Side-chain replacements in a minibinder against an acetyltransferase

Acetyltransferase target: MMDNMLYIVPYTAEHGRFILSCQMNHKLMDKDAQFDGDAMNLVQEHLAFTGLVNNKPIFAAGMKMIWGQVAEGWVIATQDVWQHPIAVAKAIKKDFARVARKYNIKRVQTAVRSDFDKGIRFAKWLGLENEGLMKHYGFDGSDQYRYARIF

Starting minibinder: NKKLQKRADRVKKAMAEVYKKLKKAAEEGEKEEEQGDDDVDDDGLSKAMVADLFLFFQMAFARLLLQSIEAKIRQ

Computed backbone of the complex, before any changes:
Amino acid sequence: MMDNMLYIVPYTAEHGRFILSCQMNHKLMDKDAQFDGDAMNLVQEHLAFTGLVNNKPIFAAGMKMIWGQVAEGWVIATQDVWQHPIAVAKAIKKDFARVARKYNIKRVQTAVRSDFDKGIRFAKWLGLENEGLMKHYGFDGSDQYRYARIF
Amino acid sequence: NKKLQKRADRVKKAMAEVYKKLKKAAEEGEKEEEQGDDDVDDDGLSKAMVADLFLFFQMAFARLLLQSIEAKIRQ
Repeated sequence: MMDNMLYIVPYTAEHGRFILSCQMNHKLMDKDAQFDGDAMNLVQEHLAFTGLVNNKPIFAAGMKMIWGQVAEGWVIATQDVWQHPIAVAKAIKKDFARVARKYNIKRVQTAVRSDFDKGIRFAKWLGLENEGLMKHYGFDGSDQYRYARIF
Repeated sequence: NKKLQKRADRVKKAMAEVYKKLKKAAEEGEKEEEQGDDDVDDDGLSKAMVADLFLFFQMAFARLLLQSIEAKIRQ
């Protein structure tokens, strides 16, 4: 069946290898984020999901457990997400909530650079709340806001 | 391990370039808090907004990757 609809399926290592090989974000990380065991071992497959269009992976997203019931969310994508950007964003919001509930993840957190207003707006759209400024949090010395959602 | 350090440096460099682009986008976005000419769906989400959002999540993956690599260097 040929359609242009987005389908969410369980993540597999094959999906991850494909997406990472195709360019995560245009020229910024694609060729320097060399496919290897470090990137593949980062993904906890049971906490991850893949978006398919026409049987082709266009993104994967998931959570990385930090400790206890606390995780950080992540996404990797190909250029094809730009054909379905709104659907992908909505799927990520829905399926992060699904994974958090299924695996008793109490807290999903991230960090947003304090001068990135669009990222702050997106964190709020995902249902995350600002918990405060983390001074000098970035590897580059930048200040970042802690955003988290409690499930 | 010299190979692991080289990879960490590449990830740091890539992240620095992303932050540079995000800073420019934030400066340009200060003038356009309401972009009424984009197709905005009923959740208030537009294609223009989503472009920056994927950079945001890919930065999260890159940060986790950097942390993993640096932990191995300390072994």

Nothing here was measured; every structure and every effect on binding is a prediction.

1. K12F replaced a lysine in the binder's first helix that lay against target Phe139. The replacement was predicted to reduce affinity relative to the starting design, so Lys12 stayed. The candidate could not be placed reliably on the target, leaving no contacts to explain the loss.

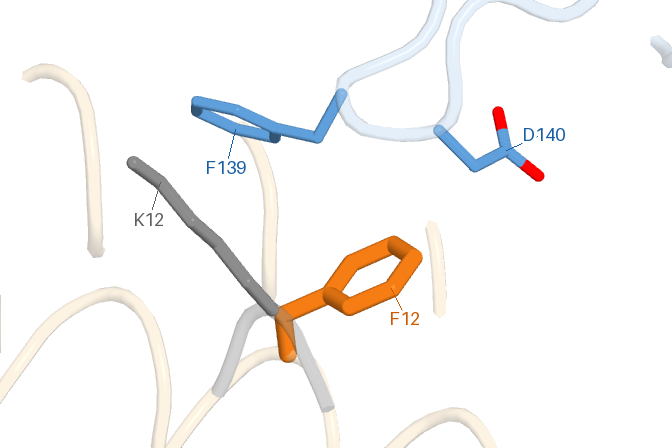
K12F near target Phe139 and Asp140, with the old side chain gray, the new one orange and target residues blue. Only one of the repeated predictions is pictured each time, with dashes for its possible hydrogen bonds; a bond that most other predictions lack is treated as absent in the text.

2. G29I replaced a first-helix glycine that had no lasting contact with the target. Predicted binding strength grew greatly, and this became the best design so far. Ile29 rested against target Trp82, as binder Lys47 now did too. Covering the indole probably helped, and replacing a flexible glycine may also have steadied the helix.

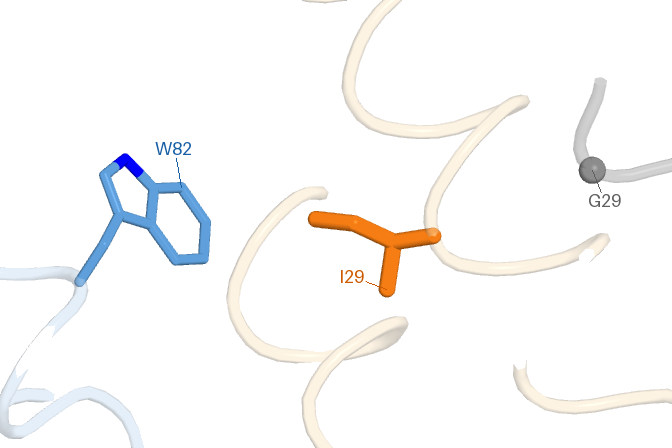
G29I beside target Trp82, with the old binder superimposed on the new pose.

3. Y19D changed a first-helix tyrosine that leaned on target Arg113 and hydrogen-bonded to Asp115. Modelled binding was reduced, and the tyrosine was kept. Aspartate found no stable partner, while binder Lys23 came close to the similarly charged target Arg113. The shorter side chain presumably could neither cover the arginine nor donate the hydrogen bond.

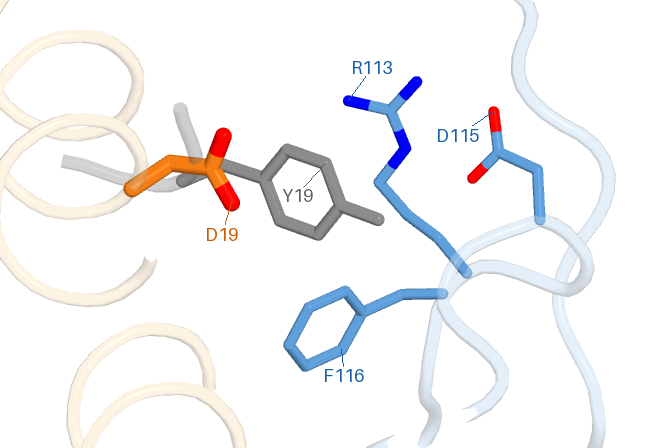
Y19D with target Arg113, Asp115 and Phe116.

4. F61S changed a second-helix phenylalanine seated among target Leu20, Leu42, Trp74 and Ile76. The computed verdict was sharply reduced binding, and the candidate was dropped. No trustworthy arrangement of the complex emerged, but a small polar serine would probably leave that hydrophobic pocket unfilled.

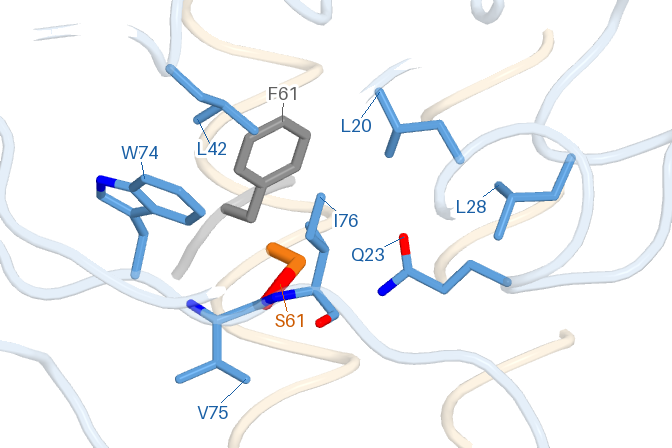
F61S among target residues including Leu20, Leu42, Trp74 and Ile76.

5. K72G removed a lysine near the end of the second helix that formed a salt bridge with target Asp38. Predicted engagement faded markedly, so Lys72 remained. Glycine made no persistent contact, and binder Phe56 lost its backbone hydrogen bond to target Thr110. The missing charge pair and a looser helix end could both have contributed.

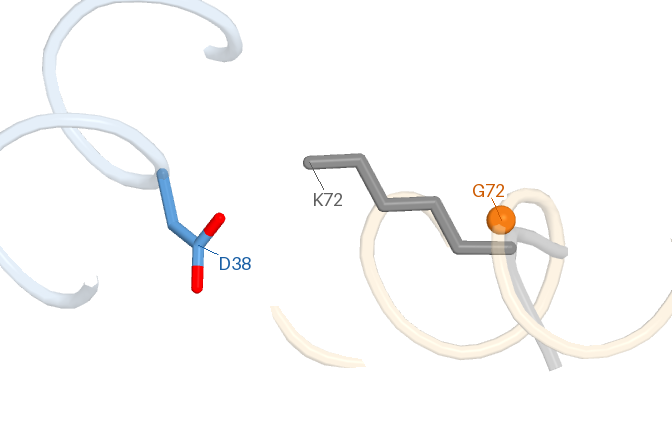
K72G opposite target Asp38.

6. F56V replaced a second-helix ring that contacted target Thr110, Val112, Phe116, Gly119, Phe122, Ala123, Leu128 and Tyr147. Against the best design so far, the candidate was predicted to bind tighter, and F56V was carried forward with G29I. Valine kept only Thr110, Val112 and Phe122 of those partners, while binder Phe54 regained target Val88. The shorter reach did not itself explain the gain; perhaps the ring had been crowded.

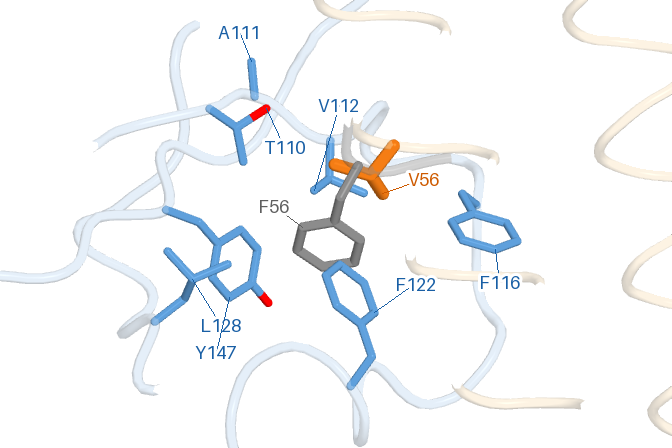
F56V with target residues including Thr110, Val112, Phe116 and Phe122.

7. F54I exchanged a second-helix phenylalanine lying against target Val75, Val81, Trp82 and Val88. The replacement was computed to be roughly neutral for affinity and was not adopted. Isoleucine retained only Trp82, but new contacts appeared elsewhere, including a hydrogen bond from binder Gln58 to target Asn25. These may have offset the lost packing.

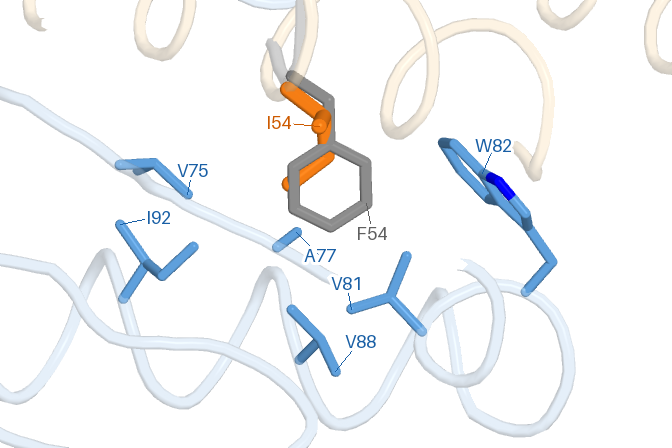
F54I near target Val75, Val81, Trp82 and Val88.

8. R7K+V56I altered a first-helix arginine paired with target Asp38 and the valine touching target Thr110, Val112 and Phe122. Predicted binding strength persisted at about the same level, and neither replacement was kept. Lys7 preserved the salt bridge and met target Asp30 and Phe35, while Ile56 added target Phe116. Both conserved the side chain's chemistry, which may be why little changed overall.

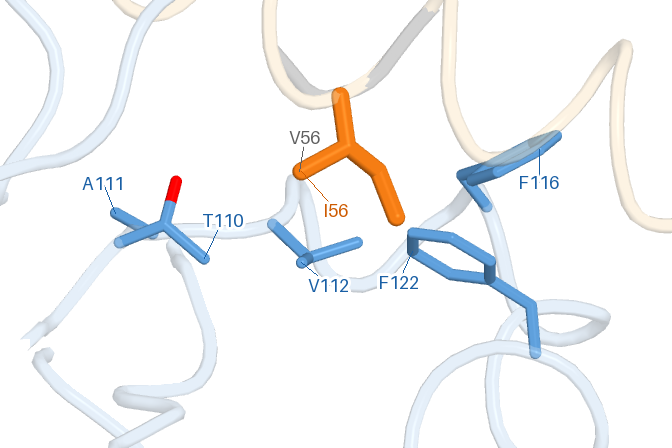
V56I with target Thr110, Val112, Phe116 and Phe122.

9. M49F+Q58M changed the second helix, where the methionine lay against target Arg121, Phe122 and Trp125, and the glutamine only grazed target Asn25, Val75, Ile76 and Ala77. Binding after this pair was predicted to fall, so it was set aside. Phe49 kept the same neighbors, and Met58 met target Met24 and Val75. These contacts did not account for the decline, and neither replacement could be blamed individually.

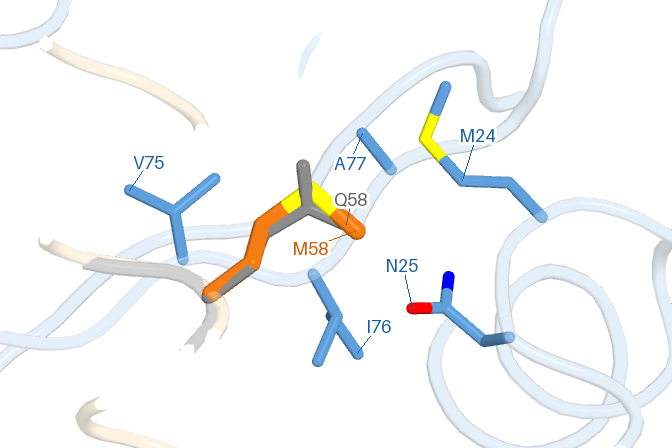
Q58M near target Met24, Asn25 and Val75.

10. A51D replaced a second-helix alanine resting on target Trp82. The verdict was much weaker predicted binding, and Ala51 stayed. Aspartate only brushed target Trp82 and Lys118, and binder Ile29 lost its own contact with the tryptophan. A carboxylate is costly to strip of water, and placing one beside the indole probably unsettled this patch.

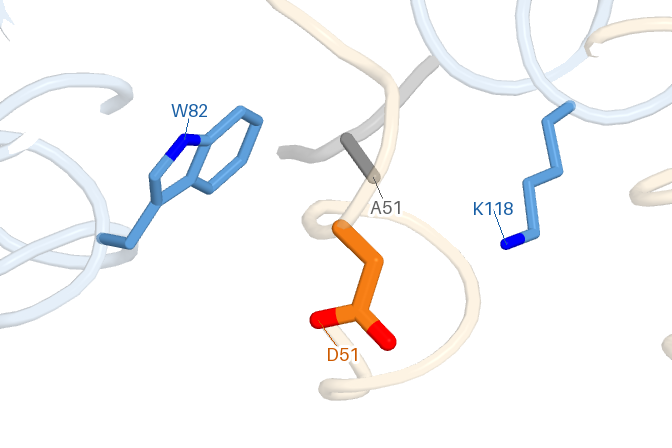
A51D with target Trp82 and Lys118.

11. D52F+A62L replaced a second-helix aspartate lying against target Phe116 and Phe122, and an alanine farther along with no regular partner. Modelled engagement intensified, and both replacements entered the best design so far. Phe52 settled against target Val112, Gly119 and Phe122, and Leu62 reached target Leu28. Binder Arg7 gained a salt bridge to target Asp32, although binder Ile29 left target Trp82. A ring plausibly suited the nonpolar surroundings better than a carboxylate, but the gain belonged to the pair.

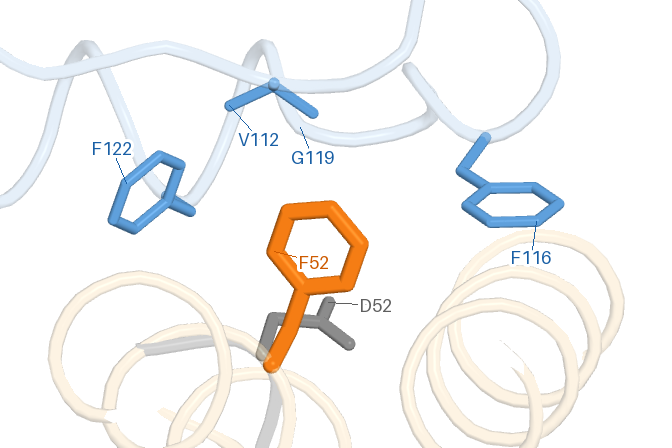
D52F among target Val112, Phe116, Gly119 and Phe122.

12. K12R changed the first-helix lysine beside target Phe139. This candidate and the best design so far were expected to bind about equally, so lysine remained. Arginine lay against the same ring. Taken with K12F, this suggested that a long, flexible, positive side chain suited the position better than an aromatic one.

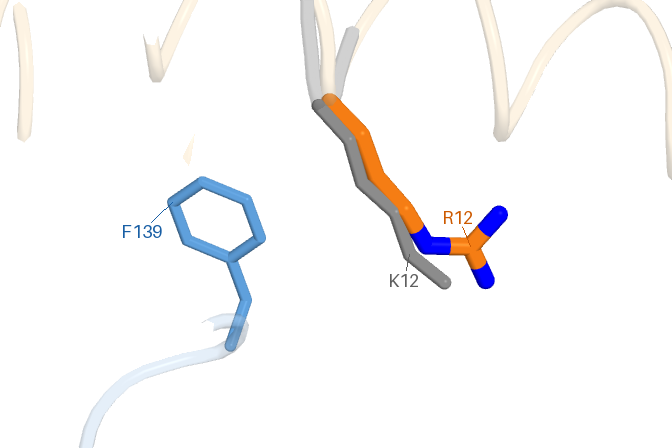
K12R beside target Phe139.

13. L62E replaced the second-helix leucine touching target Leu28. The change was predicted to leave affinity about the same, and Leu62 was retained. Glutamate also reached Leu28, perhaps through its methylene groups with the charge left in water. That tolerance hinted, without proving, that Phe52 had mattered more in the earlier pair.

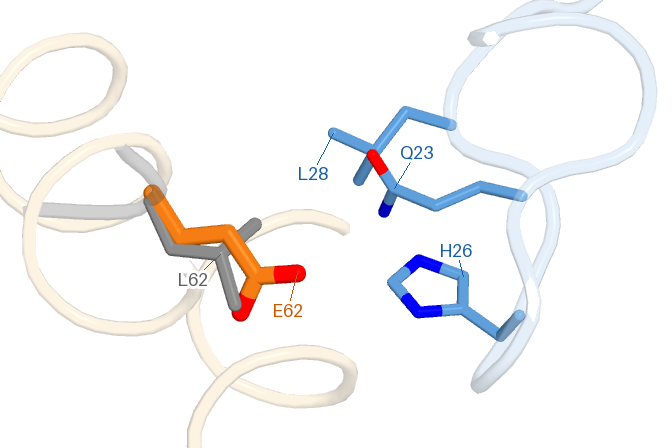
L62E with target Gln23, His26 and Leu28.

14. L45I changed a leucine in the loop between the binder's helices that contacted target Ile86 and Trp125. Computed binding strength held roughly steady, and the replacement was not taken forward. Isoleucine kept both partners, and binder Val50 also reached target Ile86. The patch apparently accepted either branching pattern.

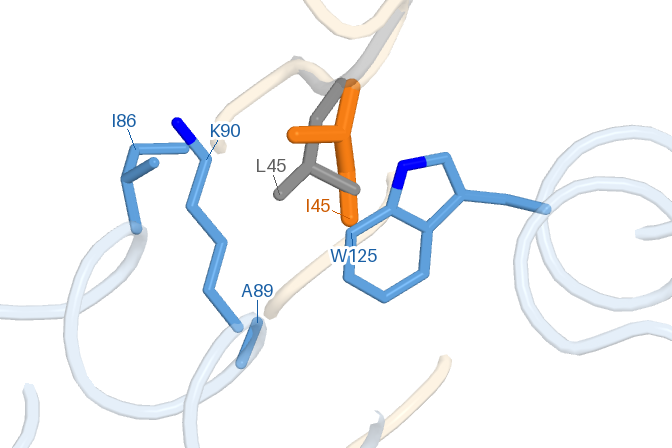
L45I near target Ile86, Ala89, Lys90 and Trp125.

15. V56A+F57I altered neighbors in the second helix. The valine touched target Thr110, Val112 and Phe122; the phenylalanine contacted target Gly73, Trp74, Val75, Phe96 and Leu126, with a main-chain hydrogen bond to Val75. Predicted engagement fell steeply, and the pair was discarded. Ala56 only skimmed target Phe122, while Ile57 kept just target Trp74 and Val75, without the hydrogen bond. Shrinking both probably hollowed out the center of the interface, though their shares could not be separated.

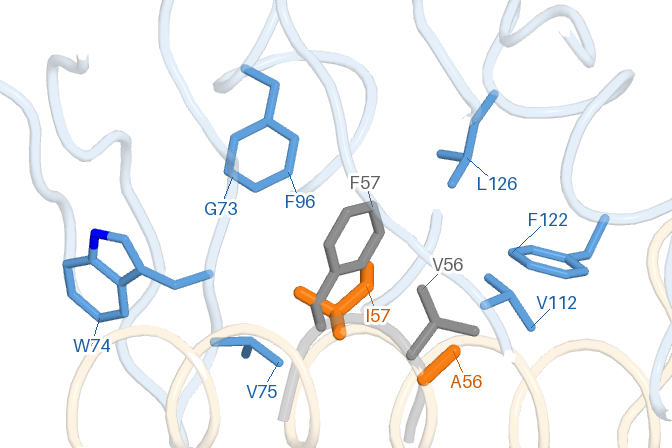
V56A+F57I among target residues including Trp74, Val75, Phe96, Val112 and Phe122.

16. L22F+I69M replaced a first-helix leucine on target Phe116 and a second-helix isoleucine on target Phe35. Compared with the best design so far, the candidate was modelled to bind more weakly and was not kept. Phe22 stayed on target Phe116, Met69 contacted target Asp38 instead of Phe35, and binder Arg10 lost its hydrogen bond to the backbone of target Lys27. Trading an aromatic partner for an acidic one may have hurt, but either replacement could have been responsible.

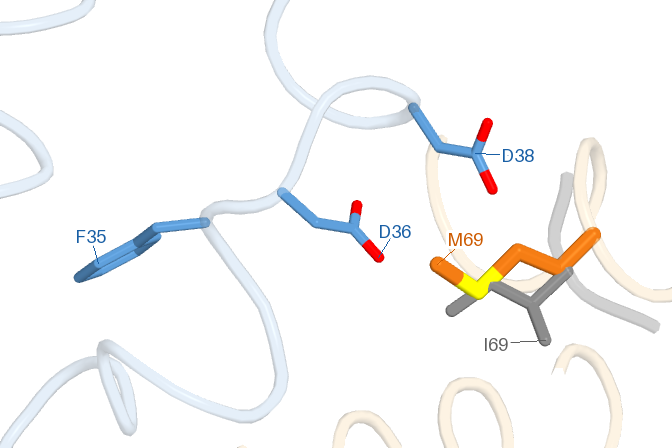
I69M with target Phe35, Asp36 and Asp38.

The best design overall was candidate 11, carrying G29I+D52F+F56V+A62L. It was predicted to bind far better than the starting design, with a confidently modelled interface.

Final sequence: NKKLQKRADRVKKAMAEVYKKLKKAAEEIEKEEEQGDDDVDDDGLSKAMVAFLFLVFQMAFLRLLLQSIEAKIRQ

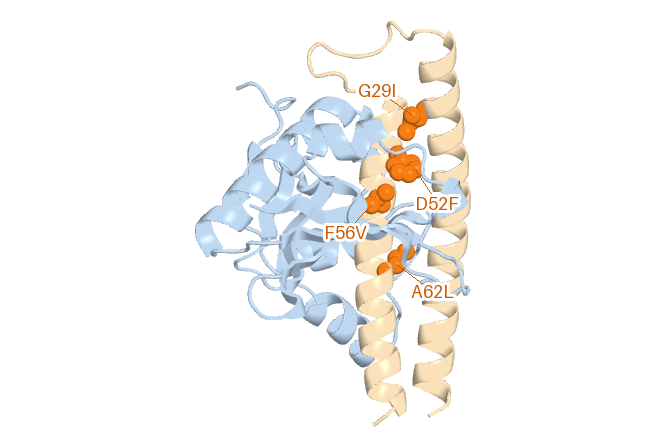
The whole final complex, with the target pale blue, the binder pale orange and side chains that differ from the start as orange spheres.

The predictions favored a binder with a hydrophobic face along its second helix. Phe57 and Phe61 supplied large rings around target Trp74, and Phe52, adopted together with Leu62, lay against target Val112 and Phe122. Position 56 did best with a medium-sized branched side chain, and position 51 preferred alanine to an acid beside target Trp82. Around this core, the predictions favored isoleucine over glycine at binder position 29, tyrosine at 19, lysine or arginine at 12, and Lys72 opposite target Asp38. Binder positions 45 and 54 tolerated isoleucine, and 62 tolerated glutamate.

The changes to avoid, on these predictions, were stripping the ring from position 61, shrinking 56 and 57 together, putting aspartate at 19 or 51, and replacing Lys72 with glycine. Extra aromatic bulk was no general remedy, since candidates with phenylalanine at 12, 22 or 49, the latter two alongside another replacement, all had weaker predicted binding.